# A nanobody against a galactose-binding like protein

The target is a galactose-binding like protein from Polyporaceae fungi, possibly one domain of a larger protein.

Target sequence: MGAIIVVNSSSSPIHVFVSKYSNSNGSDEWFTIAPGKRDSWSRNGWELVAFKNANDTDRAGKYVPVNTEVVFTDFARIAVN

Starting nanobody: QVQLQESGGGLVQAGDSLRLSCAASGRTFSTYAMGWFRQAPGKEREFVAASAAFTDYADSVKGRFTISRNNAKNTVYLQMNSLKPEDTAVYYCVAGNTDRESELPLKSKYNYWGQGTQVTVSS

Co-folded model of the target and the binder:
């Protein structure tokens, strides 16, 4: 079991969804990460990491393996490390 | 169902070290977040440390306490160094289904609790 790390490097709250195909006991809900903060999800494989703003006017996503850091700067600049 | 048994508590002096152990029985140990909460007299239970795919500590114990686990033995450990009188409490081993780092400190995410072991730190 490893982690997918999501970092909000923007100045606004961002809503994050991480799919749970590799961890059926996990949460696949939308969670908020405050500006400058991070969270991590326990996963065991590839998952979709989706982003939306609070009023749901922008969305973006990345498909990443476990033990990946995803850094959100804005909807056009999402780094996968 | 998971059953948790703590051991290793006792009376020590300030500055001493102590290692707590928690043996889990029942369902698959490796799929749970495991951790420790503590309760001082007259206070609410507070988060100490937890281990899953990631590890978290209360600010008051960072740098002094280390959580570790041995999945082959279904056991989680809390190494407590540089103990202070304010660490005096009943220490509870906990297990629960939490998959997010930010939820590790949340008491409501732990469904299984041990009976507790007393740690007393004298000055």

The site comprises target strand residues Gly2, Ala3, Phe31 and Asp39 through Ser42, with loop residues Met1, Asn23, Asn25 through Ser27, and Asn44. Numbering is sequential along each chain, not antibody-specific. Swaps are always in the nanobody. All structures and binding effects here are computed, not measured.

## CDR3 and its neighbors

How does Asp99Asn/Glu101Trp/Glu103Tyr compare with the starting design?

Result: Predicted affinity is much lower, and no reliable binding mode emerges. The original Asp99 forms a salt bridge with target Arg43, and Glu101 hydrogen-bonds to target Ser40. Tryptophan may crowd that strand, but the swaps cannot be judged separately.

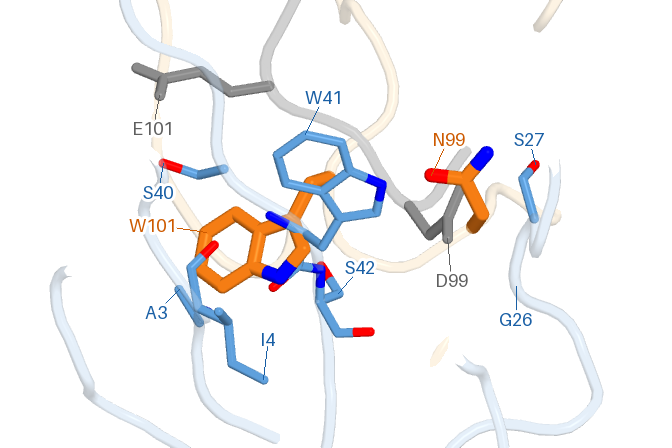
Asp99Asn/Glu101Trp overlaid on the earlier pose near target Ser40 and Ser42, with old side chains gray, new ones orange and target residues blue. In every panel, a dashed line is a polar contact in that particular model; some don't hold up in repeat predictions, and the text doesn't count them.

What does Ser102Thr/Glu103Val do to the starting design?

Result: The pair is computed to be strongly unfavorable, leaving the nanobody's placement uncertain. Ser102 hydrogen-bonds to target Asp39, while Glu103 only grazes target Phe31. Threonine keeps a hydroxyl, but its added methyl may disturb the geometry.

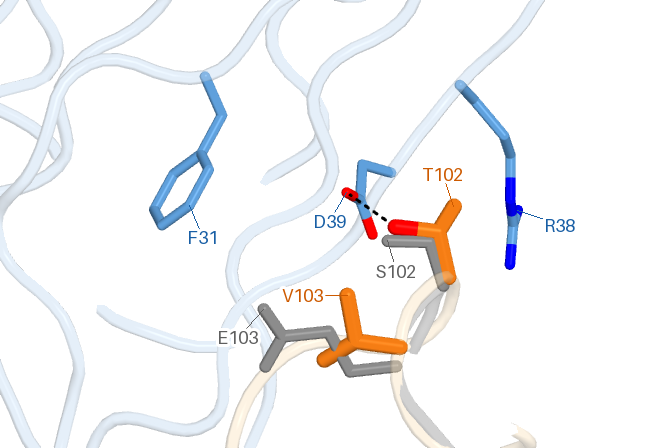
Ser102Thr/Glu103Val beside target Phe31, Arg38 and Asp39.

How does Thr31Ser/Ala53Pro/Arg100Trp fare?

Result: Predicted affinity is far lower, with no dependable model of the complex. Arg100 lies against target Phe31 and Trp41 and pairs with target Asp39. Tryptophan cannot supply that charge, and proline may strain CDR2.

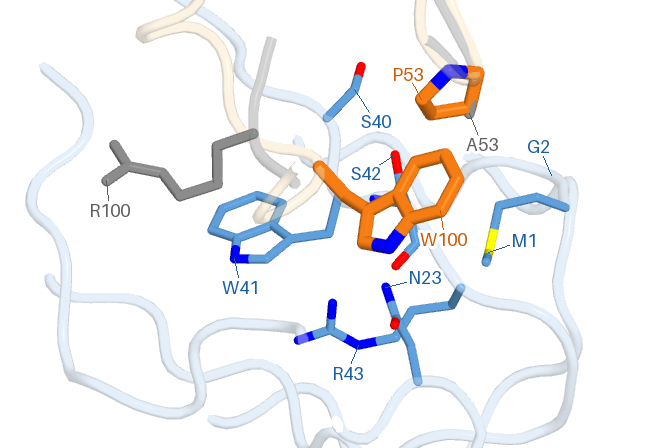
Arg100Trp/Ala53Pro overlaid on the earlier pose near target Met1, Trp41 and Ser42.

What follows from Asp99Ile/Glu101Leu?

Result: This design is computed to be highly unfavorable and does not dock convincingly. Hydrocarbon side chains cannot reproduce the polar contacts with target Ser27, Ser40 and Arg43, and may fit poorly there.

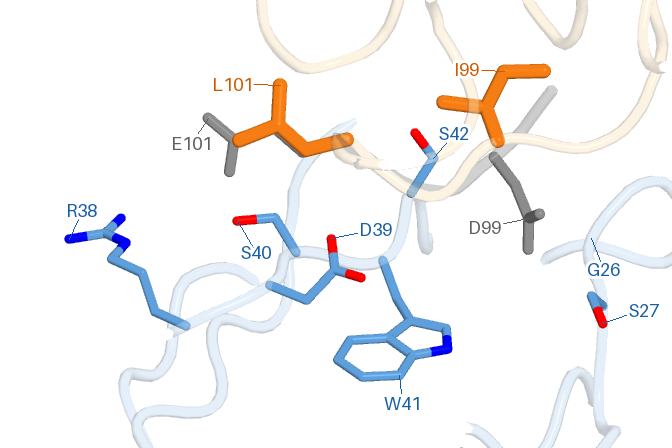
Asp99Ile/Glu101Leu beside target Ser27, Ser40 and Ser42.

What is the effect of Arg100Phe/Ser102Gly?

Result: Predicted affinity is much lower, and the binding mode is unresolved. Both side chains that engage target Asp39 are gone, which plausibly removes an anchor.

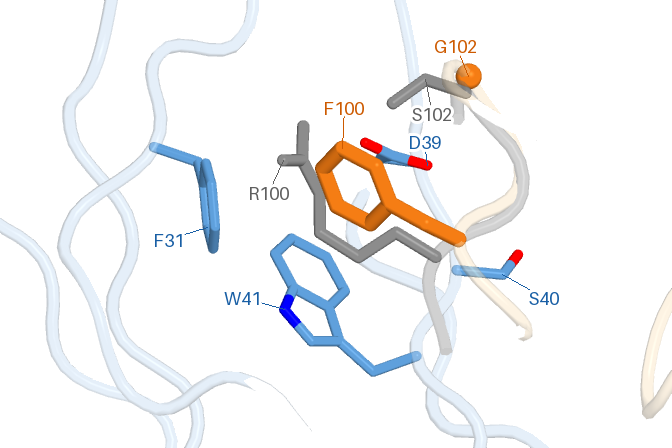
Arg100Phe/Ser102Gly overlaid on the earlier pose near target Phe31, Asp39 and Trp41.

How does Ala53Asp/Arg100Ala compare?

Result: The swaps are computed to be very unfavorable, with no trustworthy placement. Alanine cannot span arginine's aromatic and charged contacts, while aspartate brings charge to a snug spot beside target Met1, Gly2 and Ser42.

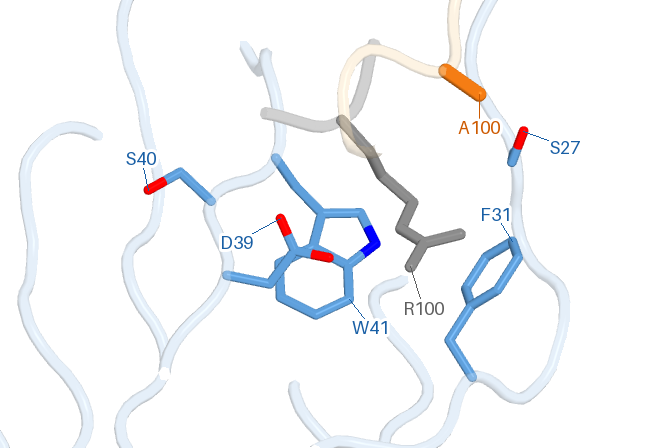
Arg100Ala overlaid on the earlier pose near target Phe31, Asp39 and Trp41.

## Along the target strand from Asp39 to Ser42

What happens with Thr31Asp/Ala53Gly/Glu101Gln?

Result: Predicted affinity is much higher, making this the best design so far. Where Thr31 only brushed target Asn25, Asp31 hydrogen-bonds to target Asn44. Gly53 trades alanine's packing for a backbone hydrogen bond to target Ser42. Gln101 keeps glutamate's hydrogen bonds without placing a negative charge near target Asp39. Each could contribute, and all are carried forward.

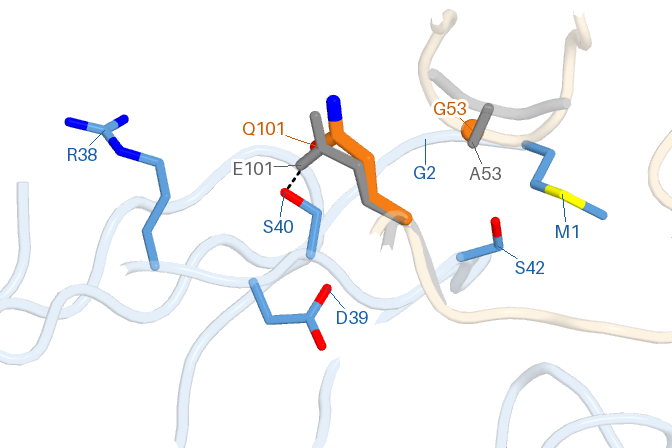
Glu101Gln/Ala53Gly beside target Gly2, Asp39, Ser40 and Ser42.

What does Gly53Asn/Asp99Trp/Ser102Leu do to this new design?

Result: It is computed to be strongly unfavorable, and the complex cannot be modelled reliably. Larger side chains at 53 and 99 may crowd target Ser42, and leucine lacks serine's hydroxyl for target Asp39.

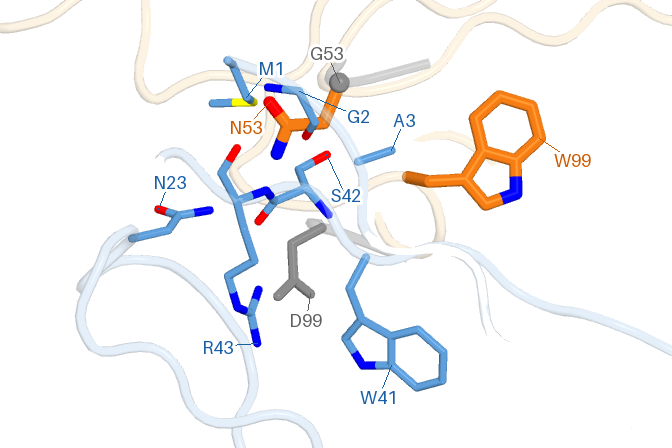
Asp99Trp/Gly53Asn overlaid on the earlier pose near target Gly2, Ser42 and Arg43.

How does Asp99Pro/Arg100Lys fare?

Result: Predicted affinity is far lower, with docking uncertain. Proline restricts a backbone that hydrogen-bonds to target Ser42. Lysine keeps the charge but lacks arginine's flat guanidinium group, which may suit the target's aromatic rings.

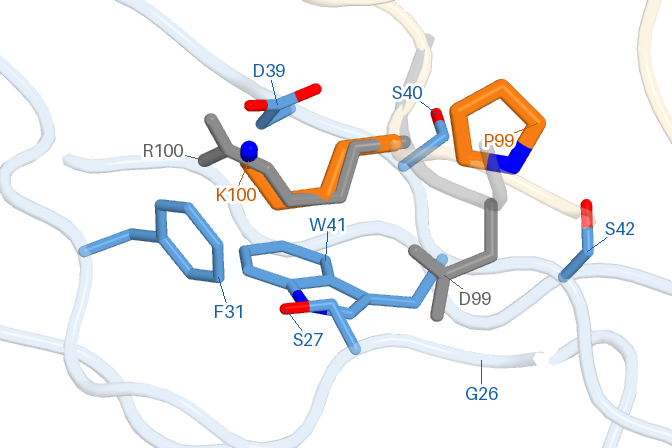
Asp99Pro/Arg100Lys beside target Phe31, Asp39, Trp41 and Ser42.

And Gly53Asn/Arg100Lys/Ser102Leu?

Result: This combination is also computed to be very unfavorable, without a credible binding mode. It alters the contacts with target Asp39 and Ser42 together, so no single swap can be blamed.

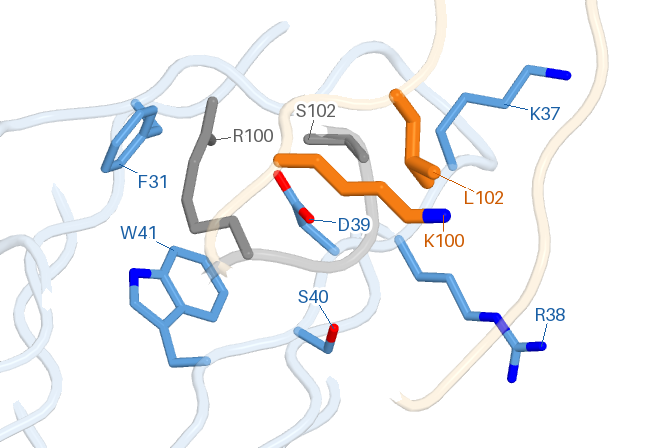
Arg100Lys/Ser102Leu beside target Phe31, Asp39 and Trp41.

## CDR2 and the target's N-terminus

What does Phe54Tyr/Gln101Met change?

Result: Predicted affinity is lower. Tyr54 keeps phenylalanine's packing and adds a hydrogen bond to target Ser42. Met101 retains the backbone bonds but loses glutamine's side-chain bond and packing with target Ser40, a loss that may outweigh the gain.

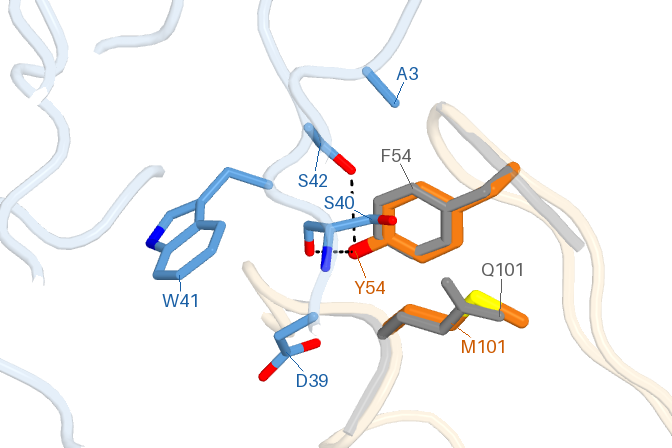
Phe54Tyr/Gln101Met beside target Ala3, Ser40 and Ser42.

How does Tyr32Phe/Gly53Ala compare?

Result: The pair is computed to be highly unfavorable. Phe32 loses tyrosine's contact with target Asn25. Ala53 rests against target Met1, Gly2 and Ser42 but gives up glycine's backbone bond, and Asp31 lets go of target Asn44. The methyl group may push the loops out of position.

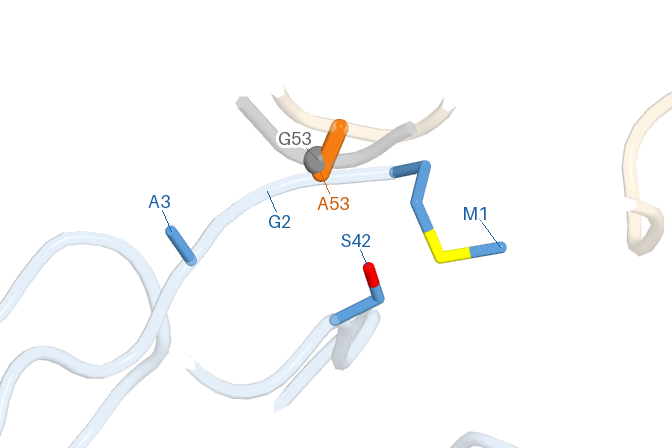
Gly53Ala beside target Met1, Gly2, Ala3 and Ser42.

What comes of Phe54Val/Lys107Pro?

Result: Predicted affinity is higher, and this becomes the best design so far. Phe54 lay against target Ala3, Ser40, Trp41 and Ser42, whereas Val54 only skims Ala3 and Ser40. Gln101 also loses its packing with target Ser40, and position 107 makes no lasting contact before or after. The contacts do not explain the gain, though proline might stiffen CDR3.

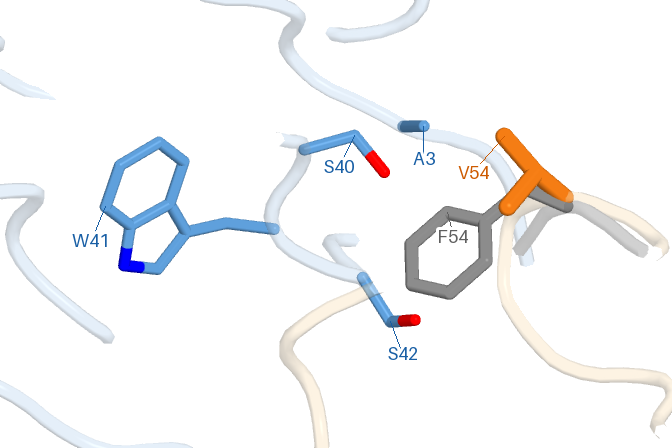
Phe54Val beside target Ala3, Ser40, Trp41 and Ser42.

What does Gly53Ala/Glu103Gln do in this setting?

Result: Predicted affinity is much lower. Position 103 still only grazes target Phe31, while Ala53 again replaces the bond to target Ser42 with packing. Asp31 gains contact with target Met1 but loses its bond to target Asn44, and Gln101 loses its side-chain bond to target Ser40. The recurring pattern points toward alanine, without isolating it.

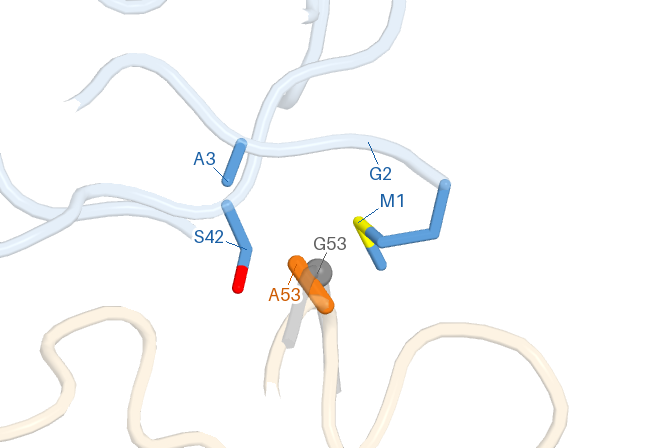
Gly53Ala beside target Met1, Gly2, Ala3 and Ser42.

## Facing the target's loops

How does Asp31Ser/Ala52Phe/Asp99Leu fare?

Result: It is computed to be strongly unfavorable, and no clear placement is found. Serine may not reach target Asn44, while phenylalanine and leucine may crowd target Ser42 and its surroundings.

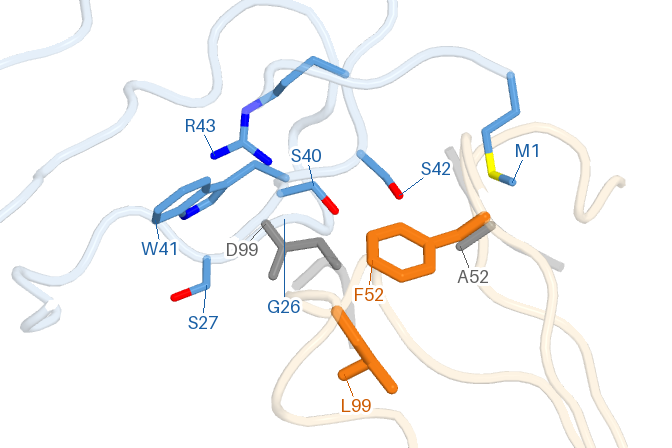
Asp99Leu/Ala52Phe beside target Met1, Ser27, Ser42 and Arg43.

What is the effect of Tyr32Ser/Asp99Gly?

Result: The swaps are computed to be favorable, and this is now the best design so far. Ser32, like the tyrosine it replaces, only brushes target Met1 and Asn25. Gly99 gives up aspartate's contacts with target Gly26, Ser27 and Arg43, but keeps a backbone bond to target Ser42. Thr98 now settles against target Gly26 and Ser27, and Asp31 gains a backbone bond to target Asn23.

The Arg43 salt bridge is therefore dispensable here. Smaller residues may let the loops sit closer, room that the other replacements at 99 would not provide.

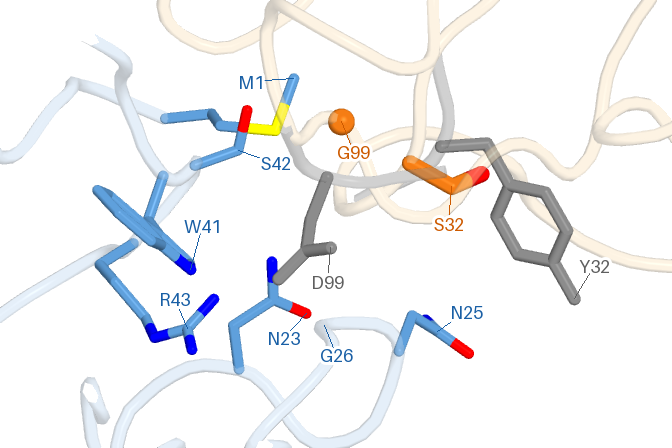
Asp99Gly/Tyr32Ser beside target Asn23, Asn25, Ser42 and Arg43.

What follows from Arg27Leu/Thr98Val?

Result: Predicted affinity is far lower. Leu27 loses arginine's faint contact with target Asn25, and Val98 leaves target Gly26 and Ser27, merely grazing Ser42. Asn97 gains contact with target Asn25 and Gly99 rearranges its bond to target Ser42, but Asp31's bond to target Asn23 and Gln101's packing disappear. Since valine resembles threonine in shape, the hydroxyl may help position the loop.

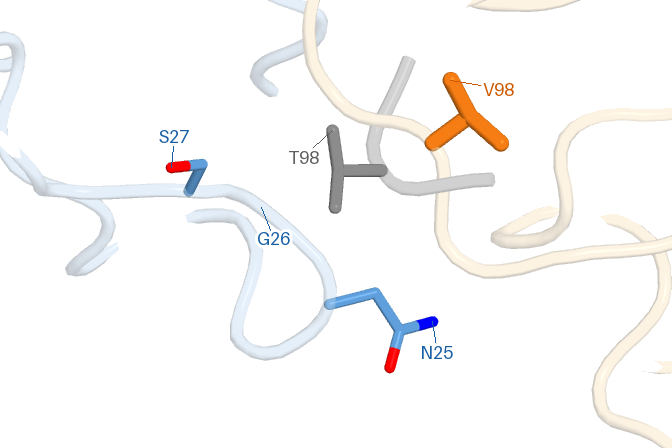
Thr98Val beside target Asn25, Gly26 and Ser27.

How does Ser32Ile/Gly53Ser compare?

Result: This design is computed to be very unfavorable. Yet Ile32 packs against target Asn25, and Ser53 keeps the backbone bond to target Ser42 while adding a side-chain bond to it and packing around the target's N-terminus. These added contacts do not explain the loss, though crowding is possible.

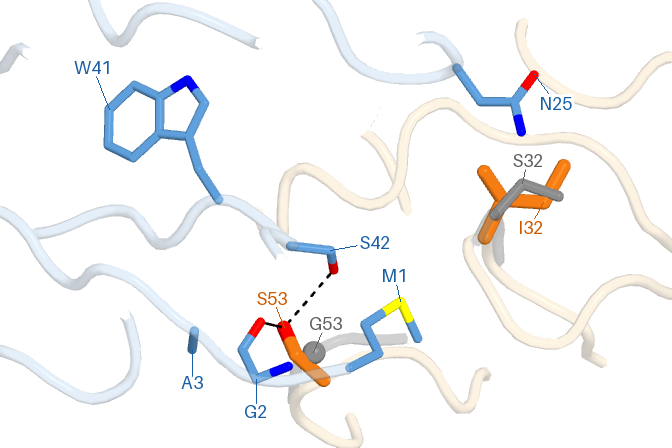
Gly53Ser/Ser32Ile beside target Met1, Gly2, Asn25 and Ser42.

## What this target wants from a binder

The best design overall carries Thr31Asp/Tyr32Ser/Ala53Gly/Phe54Val/Asp99Gly/Glu101Gln/Lys107Pro. Its predicted affinity is much higher than the starting design's, and its interface is modelled with confidence.

Final nanobody: QVQLQESGGGLVQAGDSLRLSCAASGRTFSDSAMGWFRQAPGKEREFVAASAGVTDYADSVKGRFTISRNNAKNTVYLQMNSLKPEDTAVYYCVAGNTGRQSELPLPSKYNYWGQGTQVTVSS

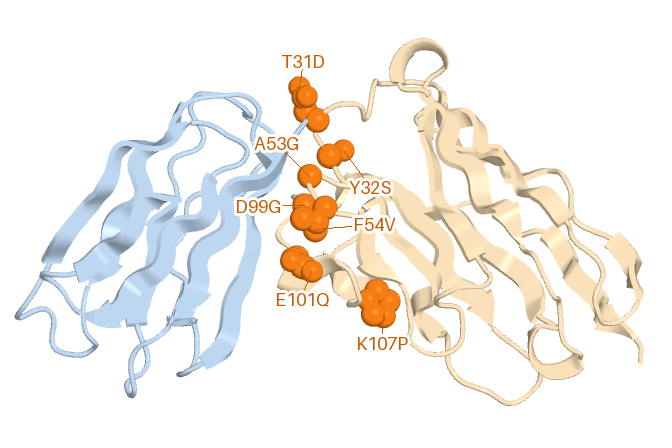
The final complex, with the target pale blue, the nanobody pale orange and side chains that differ from the start as orange spheres.

The predictions favor a polar CDR3 running along the target strand. Arg100 lies against target Phe31 and Trp41 and pairs with Asp39, neutral Gln101 hydrogen-bonds to target Ser40, and small Ser102 bonds to target Asp39. Every design that replaces Arg100 or Ser102 fares much worse, though always alongside other swaps.

Around this core, the predictions favor glycines at 53 and 99, whose backbones bond to target Ser42, along with Thr98 against target Gly26 and Ser27, and Asp31 bonding to target Asn23 and Asn44. Ser32, Val54 and Pro107 accompany gains, but their individual roles are unresolved.

The predictions argue against any side chain at 53, bulk at 99, hydrophobic replacements at 98, 101 or 102, and probably a negative charge at 101 beside target Asp39. Room for backbone hydrogen bonds appears to matter more at this site than added packing.